# Nanobody design against a Fusarium oxysporum CFEM domain protein

A phenylalanine sits on a loop of this target, a large aromatic side chain with acidic residues close by in the sequence. The target is an extracellular membrane CFEM domain-containing protein from the Fusarium oxysporum species complex, and the binder was a 124-residue nanobody. Every structure and every effect on binding described here was computed from a model of the interface, and none was measured.

Target sequence: MQFLSLLVLLAPVASSCGDNTYRCKNPDKSTAEEQAVTTKICSSLGNGYCYCNHRAEWFCDTFGEDINKFKRSCEDQGENWYWVDC

Starting nanobody: QVQLVESGGGLVQAGGSLRLSCAASRRTSNILIMAWFRQAPGKEREFVAKINLESGIKTYGDSVKGRFTISRDNAEYLVYLQMDSLKPEDTAVYYCAAKNIARSPGDEPSQMYWGQGTQVTVSS

Residues are numbered sequentially along each chain, not by an antibody scheme. Each step made its swaps on the current lead, the best design up to that point, and was compared with it.

Step 1. The binder's Thr59 in CDR2 went to Asp, and Pro109 in CDR3 to His. Neither had known contacts, since the starting design could not be placed reliably on the target. The predicted verdict on this pair was reduced binding. The variant had no reliable placement either, leaving no contacts to explain the drop, and the starting design stayed the current lead.

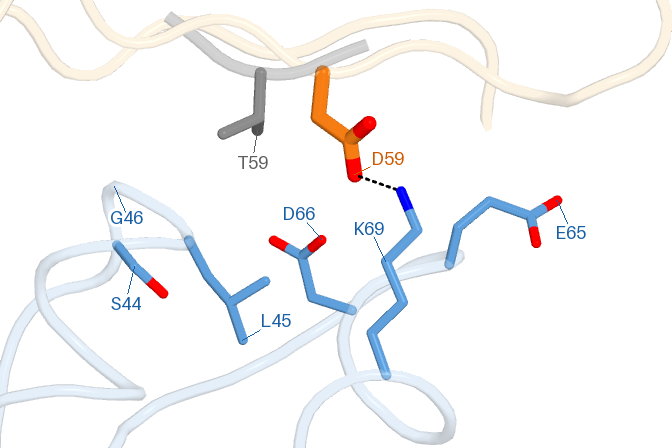
Thr59 to Asp near target Ser44, Leu45, Gly46, Glu65, Asp66 and Lys69, with the old side chain gray, the new one orange and target residues blue. These views use one predicted model apiece and draw its polar contacts as dashes; the discussion ignores those that don't recur across predictions.

Step 2. Two CDR3 neighbours of the still unplaced binder changed, Ile101 to Tyr and Ala102 to Pro. Predicted affinity increased greatly, and this became the current lead. The binder now had a defined pose, with Tyr101 lying against target Gly48, Tyr49 and Asp61 and hydrogen bonding to Asp61. Pro102 only grazed target Tyr49, Cys50 and Trp58. Tyrosine offers a flat ring and a hydroxyl suited to a carboxylate, while proline may have stiffened the loop, so either could have contributed.

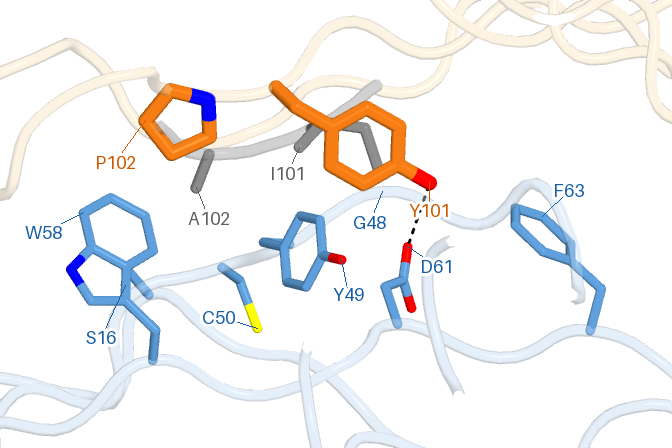
Ile101 to Tyr and Ala102 to Pro, with target Gly48, Tyr49, Cys50, Trp58 and Asp61.

Step 3. The swaps were Lys50 to Leu in CDR2 and Met112 to Tyr in CDR3. Lys50 had formed a salt bridge with target Asp66 and hydrogen bonds to Asn47 and the Leu45 backbone, and both old residues had rested on target Phe63. The variant's modelled affinity fell far below the current lead's, and it was dropped. No dependable pose remained. Leucine cannot make lysine's polar bonds, and tyrosine may have been too bulky beside Phe63.

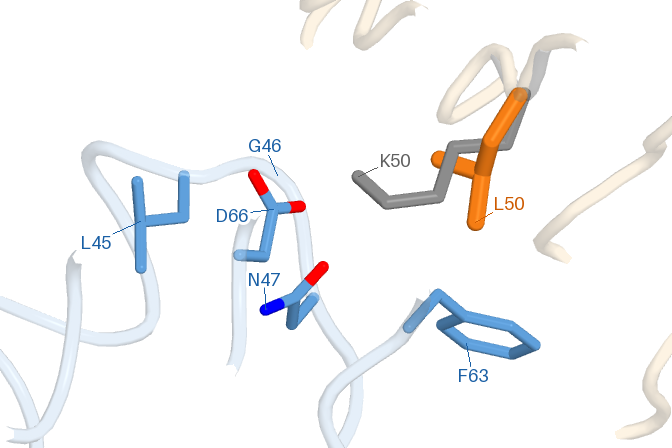
Lys50 to Leu, overlaid on the earlier pose, with target Leu45, Asn47, Phe63 and Asp66.

Step 4. Ile33 to Asn in CDR1 came with Tyr101 to Glu. Ile33 had touched target Asn47 and Phe63, and Tyr101 had contacted Gly48, Tyr49 and Asp61. These swaps left predicted affinity about where it was, and the current lead stood. Asn33 stayed on Phe63 and hydrogen bonded to the Gly46 backbone, while Glu101 kept Gly48 and bonded to the Tyr49 backbone. These new bonds may have offset the lost link to Asp61, so tyrosine was not indispensable in this pairing.

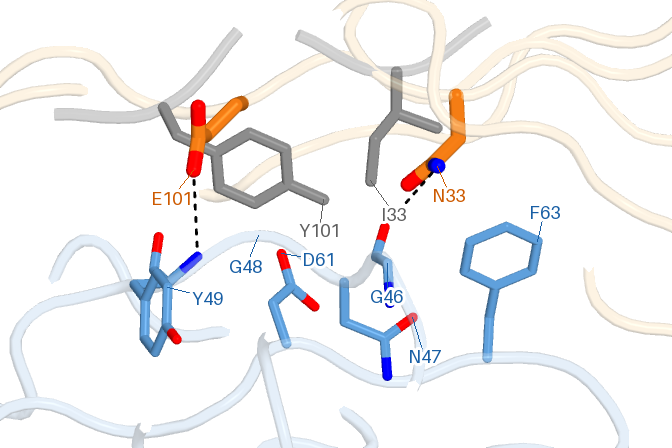
Tyr101 to Glu and Ile33 to Asn, with target Gly46, Asn47, Gly48, Tyr49, Asp61 and Phe63.

Step 5. In CDR3, Pro102 went to Ala and Arg103 to Phe. Both had brushed target Trp58, and Pro102 also Tyr49 and Cys50. With these swaps the modelled interaction was undermined, and neither was kept. The pose moved, putting Ala102 against target Ser15 and Phe103 faintly on Ala14, while the binder's Pro105 left target Tyr51 and Trp58. Pro102 may have mattered more for loop shape than for contact, although Phe103 could also have caused the shift.

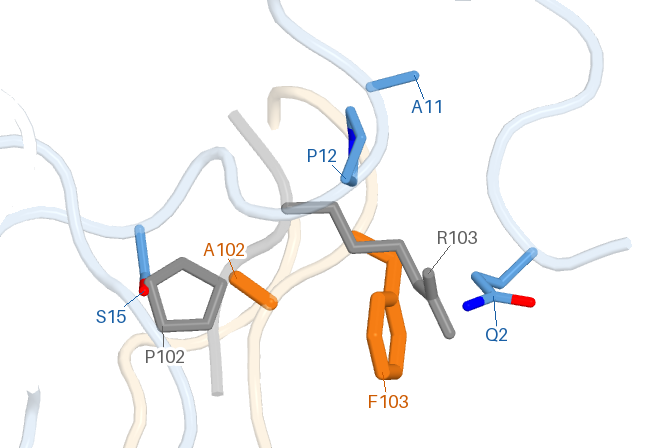
Pro102 to Ala and Arg103 to Phe, with the old binder overlaid on the new pose, near target Ala11, Pro12 and Ser15.

Step 6. Pro109 to Leu was paired with Met112 to Val, both in CDR3. Pro109 had just reached target Ser16, and Met112 had lain on Phe63. The computed verdict was improved binding, and both swaps entered the current lead. Leu109 packed against Ser16, and Val112 kept the Phe63 contact. In the shifted pose, the binder's Lys50 hydrogen bonded to the Phe63 backbone, Thr59 met target Leu45, and framework Phe47 moved from Phe63 to Glu65. A smaller residue at 112 and a freer backbone at 109 may have allowed this reseating.

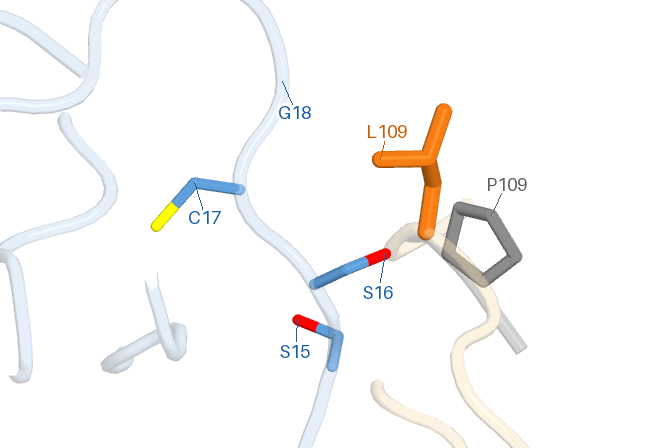
Pro109 to Leu, with the old binder overlaid on the new pose, beside target Ser15, Ser16, Cys17 and Gly18.

Step 7. Tyr101 went to Pro and Val112 to Tyr. The former had contacted target Gly48 and Asp61, the latter Phe63. Against the current lead, expected affinity decreased steeply, and the variant was discarded. It could not be placed with confidence. Proline cannot donate a hydrogen bond to Asp61, and tyrosine at 112 had again coincided with loss of the pose, which suggested crowding without proving it.

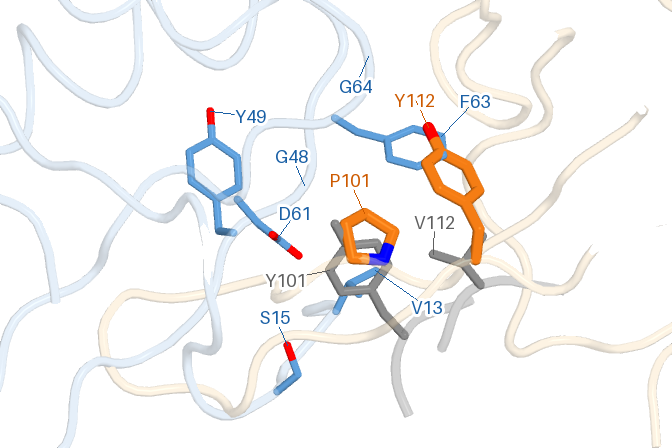
Tyr101 to Pro and Val112 to Tyr, overlaid on the earlier pose, with target Gly48, Tyr49, Asp61 and Phe63.

Step 8. Tyr101 to Gln was combined with Ser110 to Tyr, replacing CDR3 residues that had both hydrogen bonded to target Asp61. This variant's predicted affinity was much lower, so the current lead was retained. Both new side chains bonded to the target's Tyr49 backbone instead, and Tyr110 also leaned on Tyr49 and Cys50. Those contacts apparently could not make up for losing Asp61 from both positions at once.

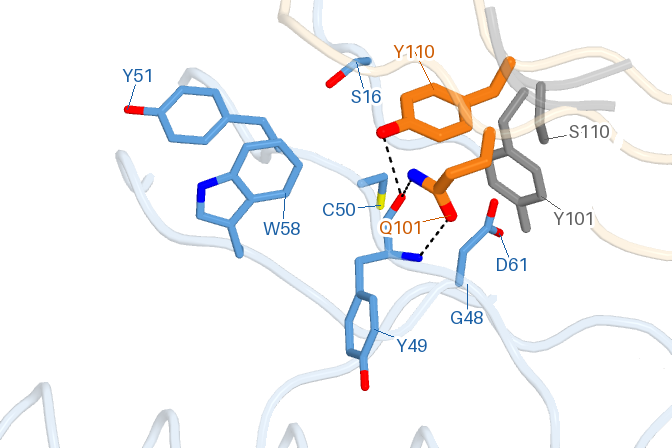
Ser110 to Tyr and Tyr101 to Gln, with target Gly48, Tyr49, Cys50 and Asp61.

Step 9. Asn52 in CDR2 went to Thr, and Ser104 in CDR3 to Ile. Asn52 had sat against target Gly46 and hydrogen bonded to its backbone, whereas Ser104 had no stable contact. Together the swaps lowered modelled affinity sharply and were rejected. The binder lost its defined pose. The shorter, branched threonine may have missed the Gly46 backbone, or isoleucine may have distorted CDR3.

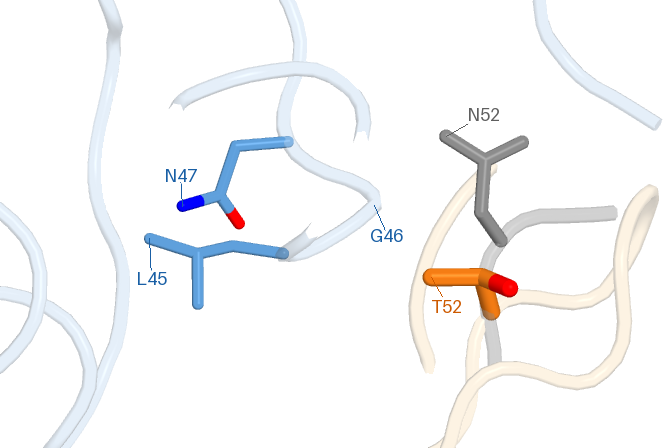
Asn52 to Thr beside target Leu45, Gly46 and Asn47.

Step 10. The swaps were Tyr101 to Leu and Arg103 to Tyr. Tyr101 had engaged target Gly48 and Asp61, while Arg103 had skimmed Ala11, Pro12 and Ala14. The predicted interaction was badly weakened as a result, and the current lead stayed. Leu101 made no lasting contact, Tyr103 only brushed Val13 and Ser15, and the binder's Ile57 came off target Ser44. A purely aliphatic side chain probably had little to offer the polar surface around Asp61.

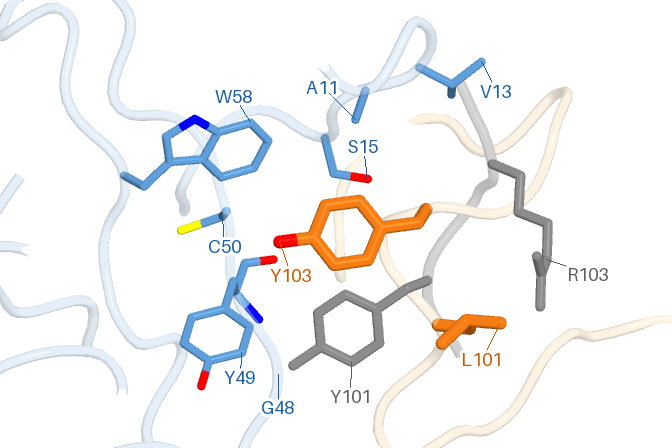
Tyr101 to Leu and Arg103 to Tyr, with target Val13, Ser15, Gly48 and Tyr49.

Step 11. Ile57 to Leu in CDR2 accompanied Tyr101 to Phe. Ile57 had rested on target Ser44 and Gly46, and Tyr101 on Gly48 and Asp61. The verdict on these swaps was a large predicted loss of binding, and neither was carried forward. Leu57 kept its neighbours and added Leu45, which the binder's Thr59 lost. Phe101 packed as tyrosine had but lacked the hydrogen bond to Asp61. That pointed to the missing hydroxyl, though Leu57 could not be ruled out.

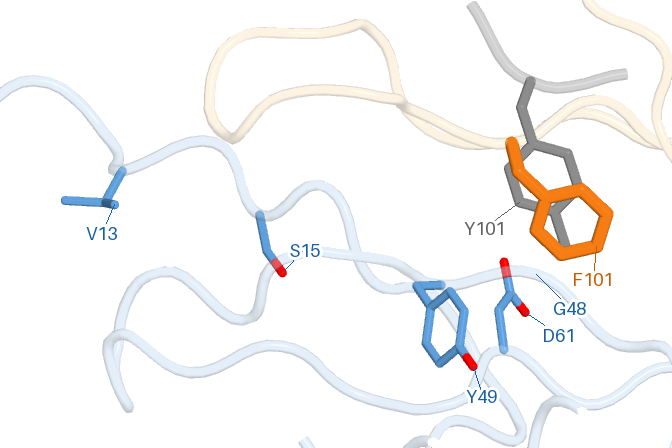
Tyr101 to Phe, with target Gly48, Tyr49 and Asp61.

Step 12. Ser104, which had no persistent contact, went to Ala, and Val112, which lay on target Phe63, went to Phe. Computed affinity decreased relative to the current lead, which was kept. Ala104 grazed target Trp58, and Phe112 still packed on Phe63. However, the binder's Lys50 lost its bond to the Phe63 backbone, Thr59 left Leu45, and Phe47 returned from Glu65 to Phe63. The larger ring may thus have undone the reseating of step 6.

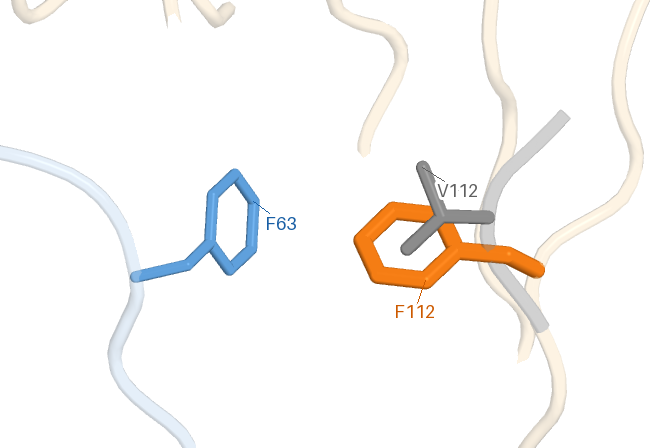
Val112 to Phe next to target Phe63.

Step 13. Lys50 to Arg was tried with Asp107 to Asn in CDR3. Lys50 had bonded to target Asn47, Asp66 and the backbones of Leu45 and Phe63, while Asp107 had no regular partner. The variant fell far short of the current lead in predicted affinity and was set aside. No reliable pose emerged. Arginine keeps the charge, but its broad guanidinium may not have fitted where lysine's compact amine did. An effect of Asn107 remained possible.

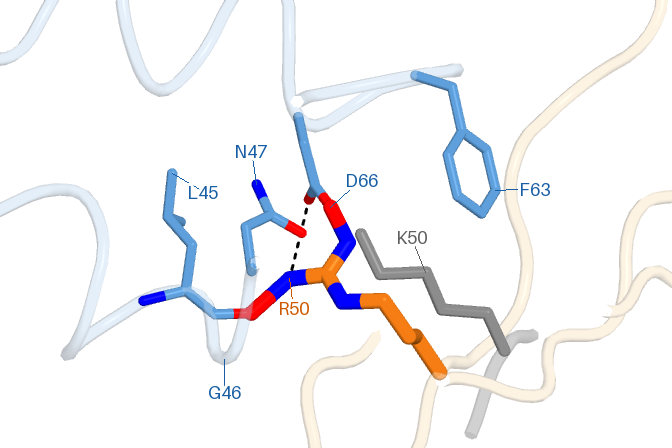
Lys50 to Arg among target Leu45, Asn47, Phe63 and Asp66.

Step 14. In CDR3, Glu108 went to Gly and Gln111 to Lys. Glu108 had shared a backbone hydrogen bond with target Ser16, and Gln111 had made no stable contact. The pair raised predicted affinity and became part of the current lead. Gly108 kept that bond and also bonded through its backbone to the Ser16 side chain, while Lys111 stayed clear of the target. The binder's Tyr101 gained target Ala14 and Ser15, and Glu54 reached Pro12. Glycine may have let the loops fit more closely, and the more positive net charge may have suited the site's acidic residues.

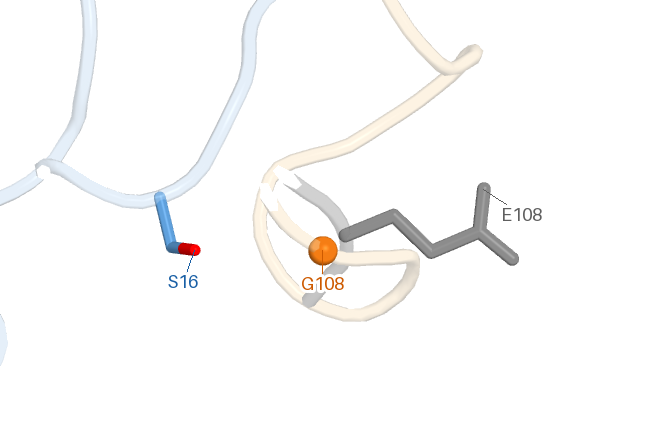
Glu108 to Gly beside target Ser16.

Step 15. Ala97 to Tyr, at the base of CDR3, came with Gly108 to Gln. Ala97 had lightly touched target Phe63, and Gly108 had bonded to Ser16. The modelled interaction was severely undermined by these swaps, and both were dropped. Tyr97 packed on Phe63, but the pose shifted, the binder's Ile33 left Asn47 and Phe63, and Gln108 lost hold of Ser16. Glutamate at 108 had managed a Ser16 bond, so crowding by Tyr97 was a plausible part of the cause.

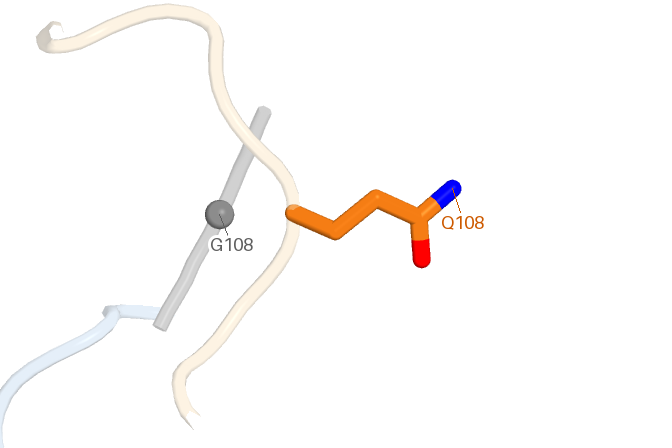
Gly108 to Gln, with the old binder overlaid on the new pose and no target residue near enough to draw.

Step 16. The binder's Ala35, at the edge of target Phe63, went to Ser, and Ser110, hydrogen bonded to Asp61, went to Lys. The predicted verdict was much reduced binding, leaving the current lead in place. Ser35 made no steady contact, while Lys110 formed a salt bridge with Asp61 and bonded to the Cys17 backbone. The pose moved, however, and the binder's Phe37 lost Phe63, as Lys50 lost its bond to that residue's backbone. The new salt bridge apparently did not repay this disruption.

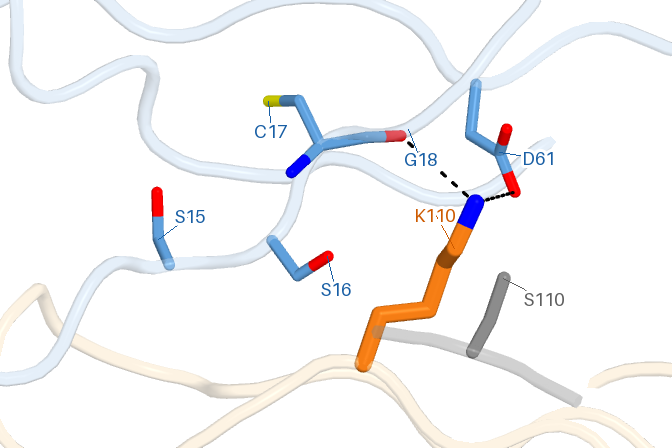
Ser110 to Lys, with target Ser16, Cys17, Gly18 and Asp61.

Step 17. Tyr101 to Ile was paired with Leu109 to Ser. Tyr101 had by now spanned target Val13, Ala14, Ser15, Gly48 and Asp61, while Leu109 only skimmed Ser15 through Gly18. Expected affinity decreased, and the current lead was unchanged. Ser109 made the same faint contacts, but Ile101 held nothing consistently, and the binder's Pro102 lost its backbone bond to target Ala14. The change at 101 therefore seemed the likelier cause.

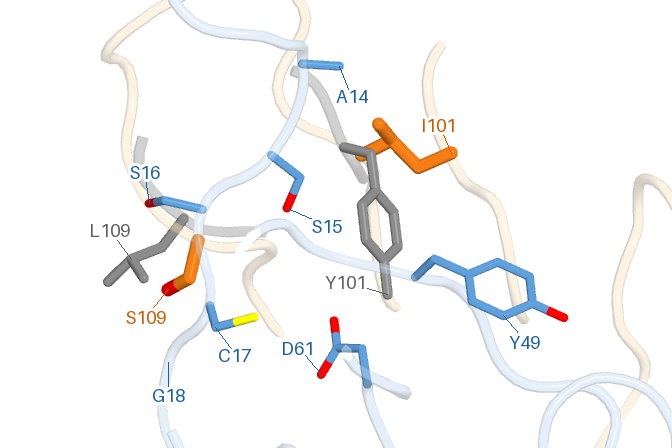
Tyr101 to Ile and Leu109 to Ser, with target Ala14 through Gly18, Tyr49 and Asp61.

Step 18. In CDR3, Lys99 went to Leu and Ser104 to Tyr. Lys99 had formed a salt bridge with target Asp61 and lain along Phe63, and Ser104 had just reached Ala14 and Ser15. The swaps cut predicted affinity heavily and were not kept. The pose became undefined. Leucine could not pair with Asp61, a likely cost, although tyrosine may also have been too large at 104.

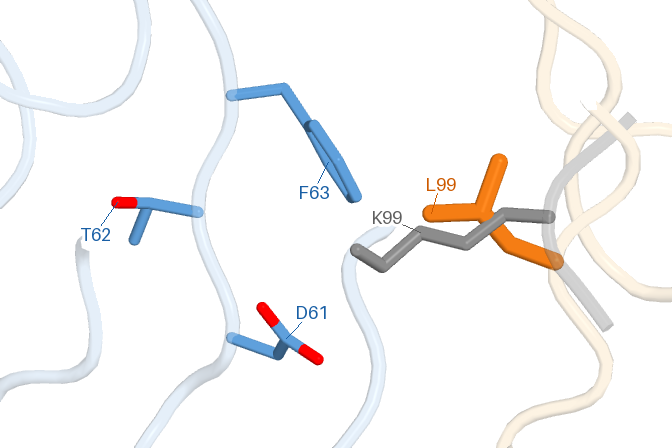
Lys99 to Leu near target Asp61, Thr62 and Phe63.

The best design overall came from step 14 and carried Ile101 to Tyr, Ala102 to Pro, Glu108 to Gly, Pro109 to Leu, Gln111 to Lys and Met112 to Val, all in CDR3. Its predicted binding was far better than the start's, and its interface was modelled with confidence.

Final nanobody: QVQLVESGGGLVQAGGSLRLSCAASRRTSNILIMAWFRQAPGKEREFVAKINLESGIKTYGDSVKGRFTISRDNAEYLVYLQMDSLKPEDTAVYYCAAKNYPRSPGDGLSKVYWGQGTQVTVSS

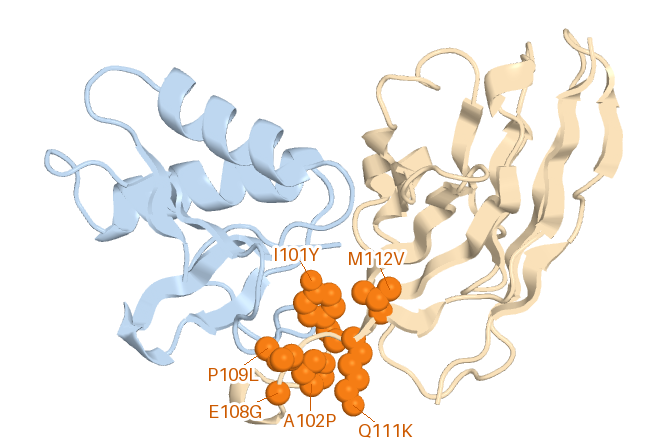
The final complex, with the target pale blue, the binder pale orange and side chains that differ from the start as orange spheres.

## What this target wants from a binder

Swaps always came in pairs, so preferences at single positions are inferences. The predictions favored surrounding target Phe63 with the binder's Ile33, Phe37, Lys99 and a modest hydrophobic residue at 112, such as valine. They favored meeting target Asp61 with a lysine at 99, a small hydroxyl at 110 and a tyrosine at 101, where glutamate paired with Asn33 was the only alternative that held level.

In CDR2, the predictions favored Lys50 for target Asp66, Asn47 and the nearby backbone, and Asn52 for the Gly46 backbone, with Ile57 and Thr59 covering target Ser44 to Gly46. Along the target's Ala14 to Ser16 loop, they favored close backbone pairing through Pro102 and Gly108, with Pro105 also resting on target Tyr51 and Trp58.

The predictions went against designs with aromatics at binder positions 97 or 112, side chains unable to hydrogen bond at 101, long or bulky residues at 110, or a replacement for either lysine at 50 or 99, even arginine at 50. Extra contacts were not favored when the binder gave up its polar bonds to gain them.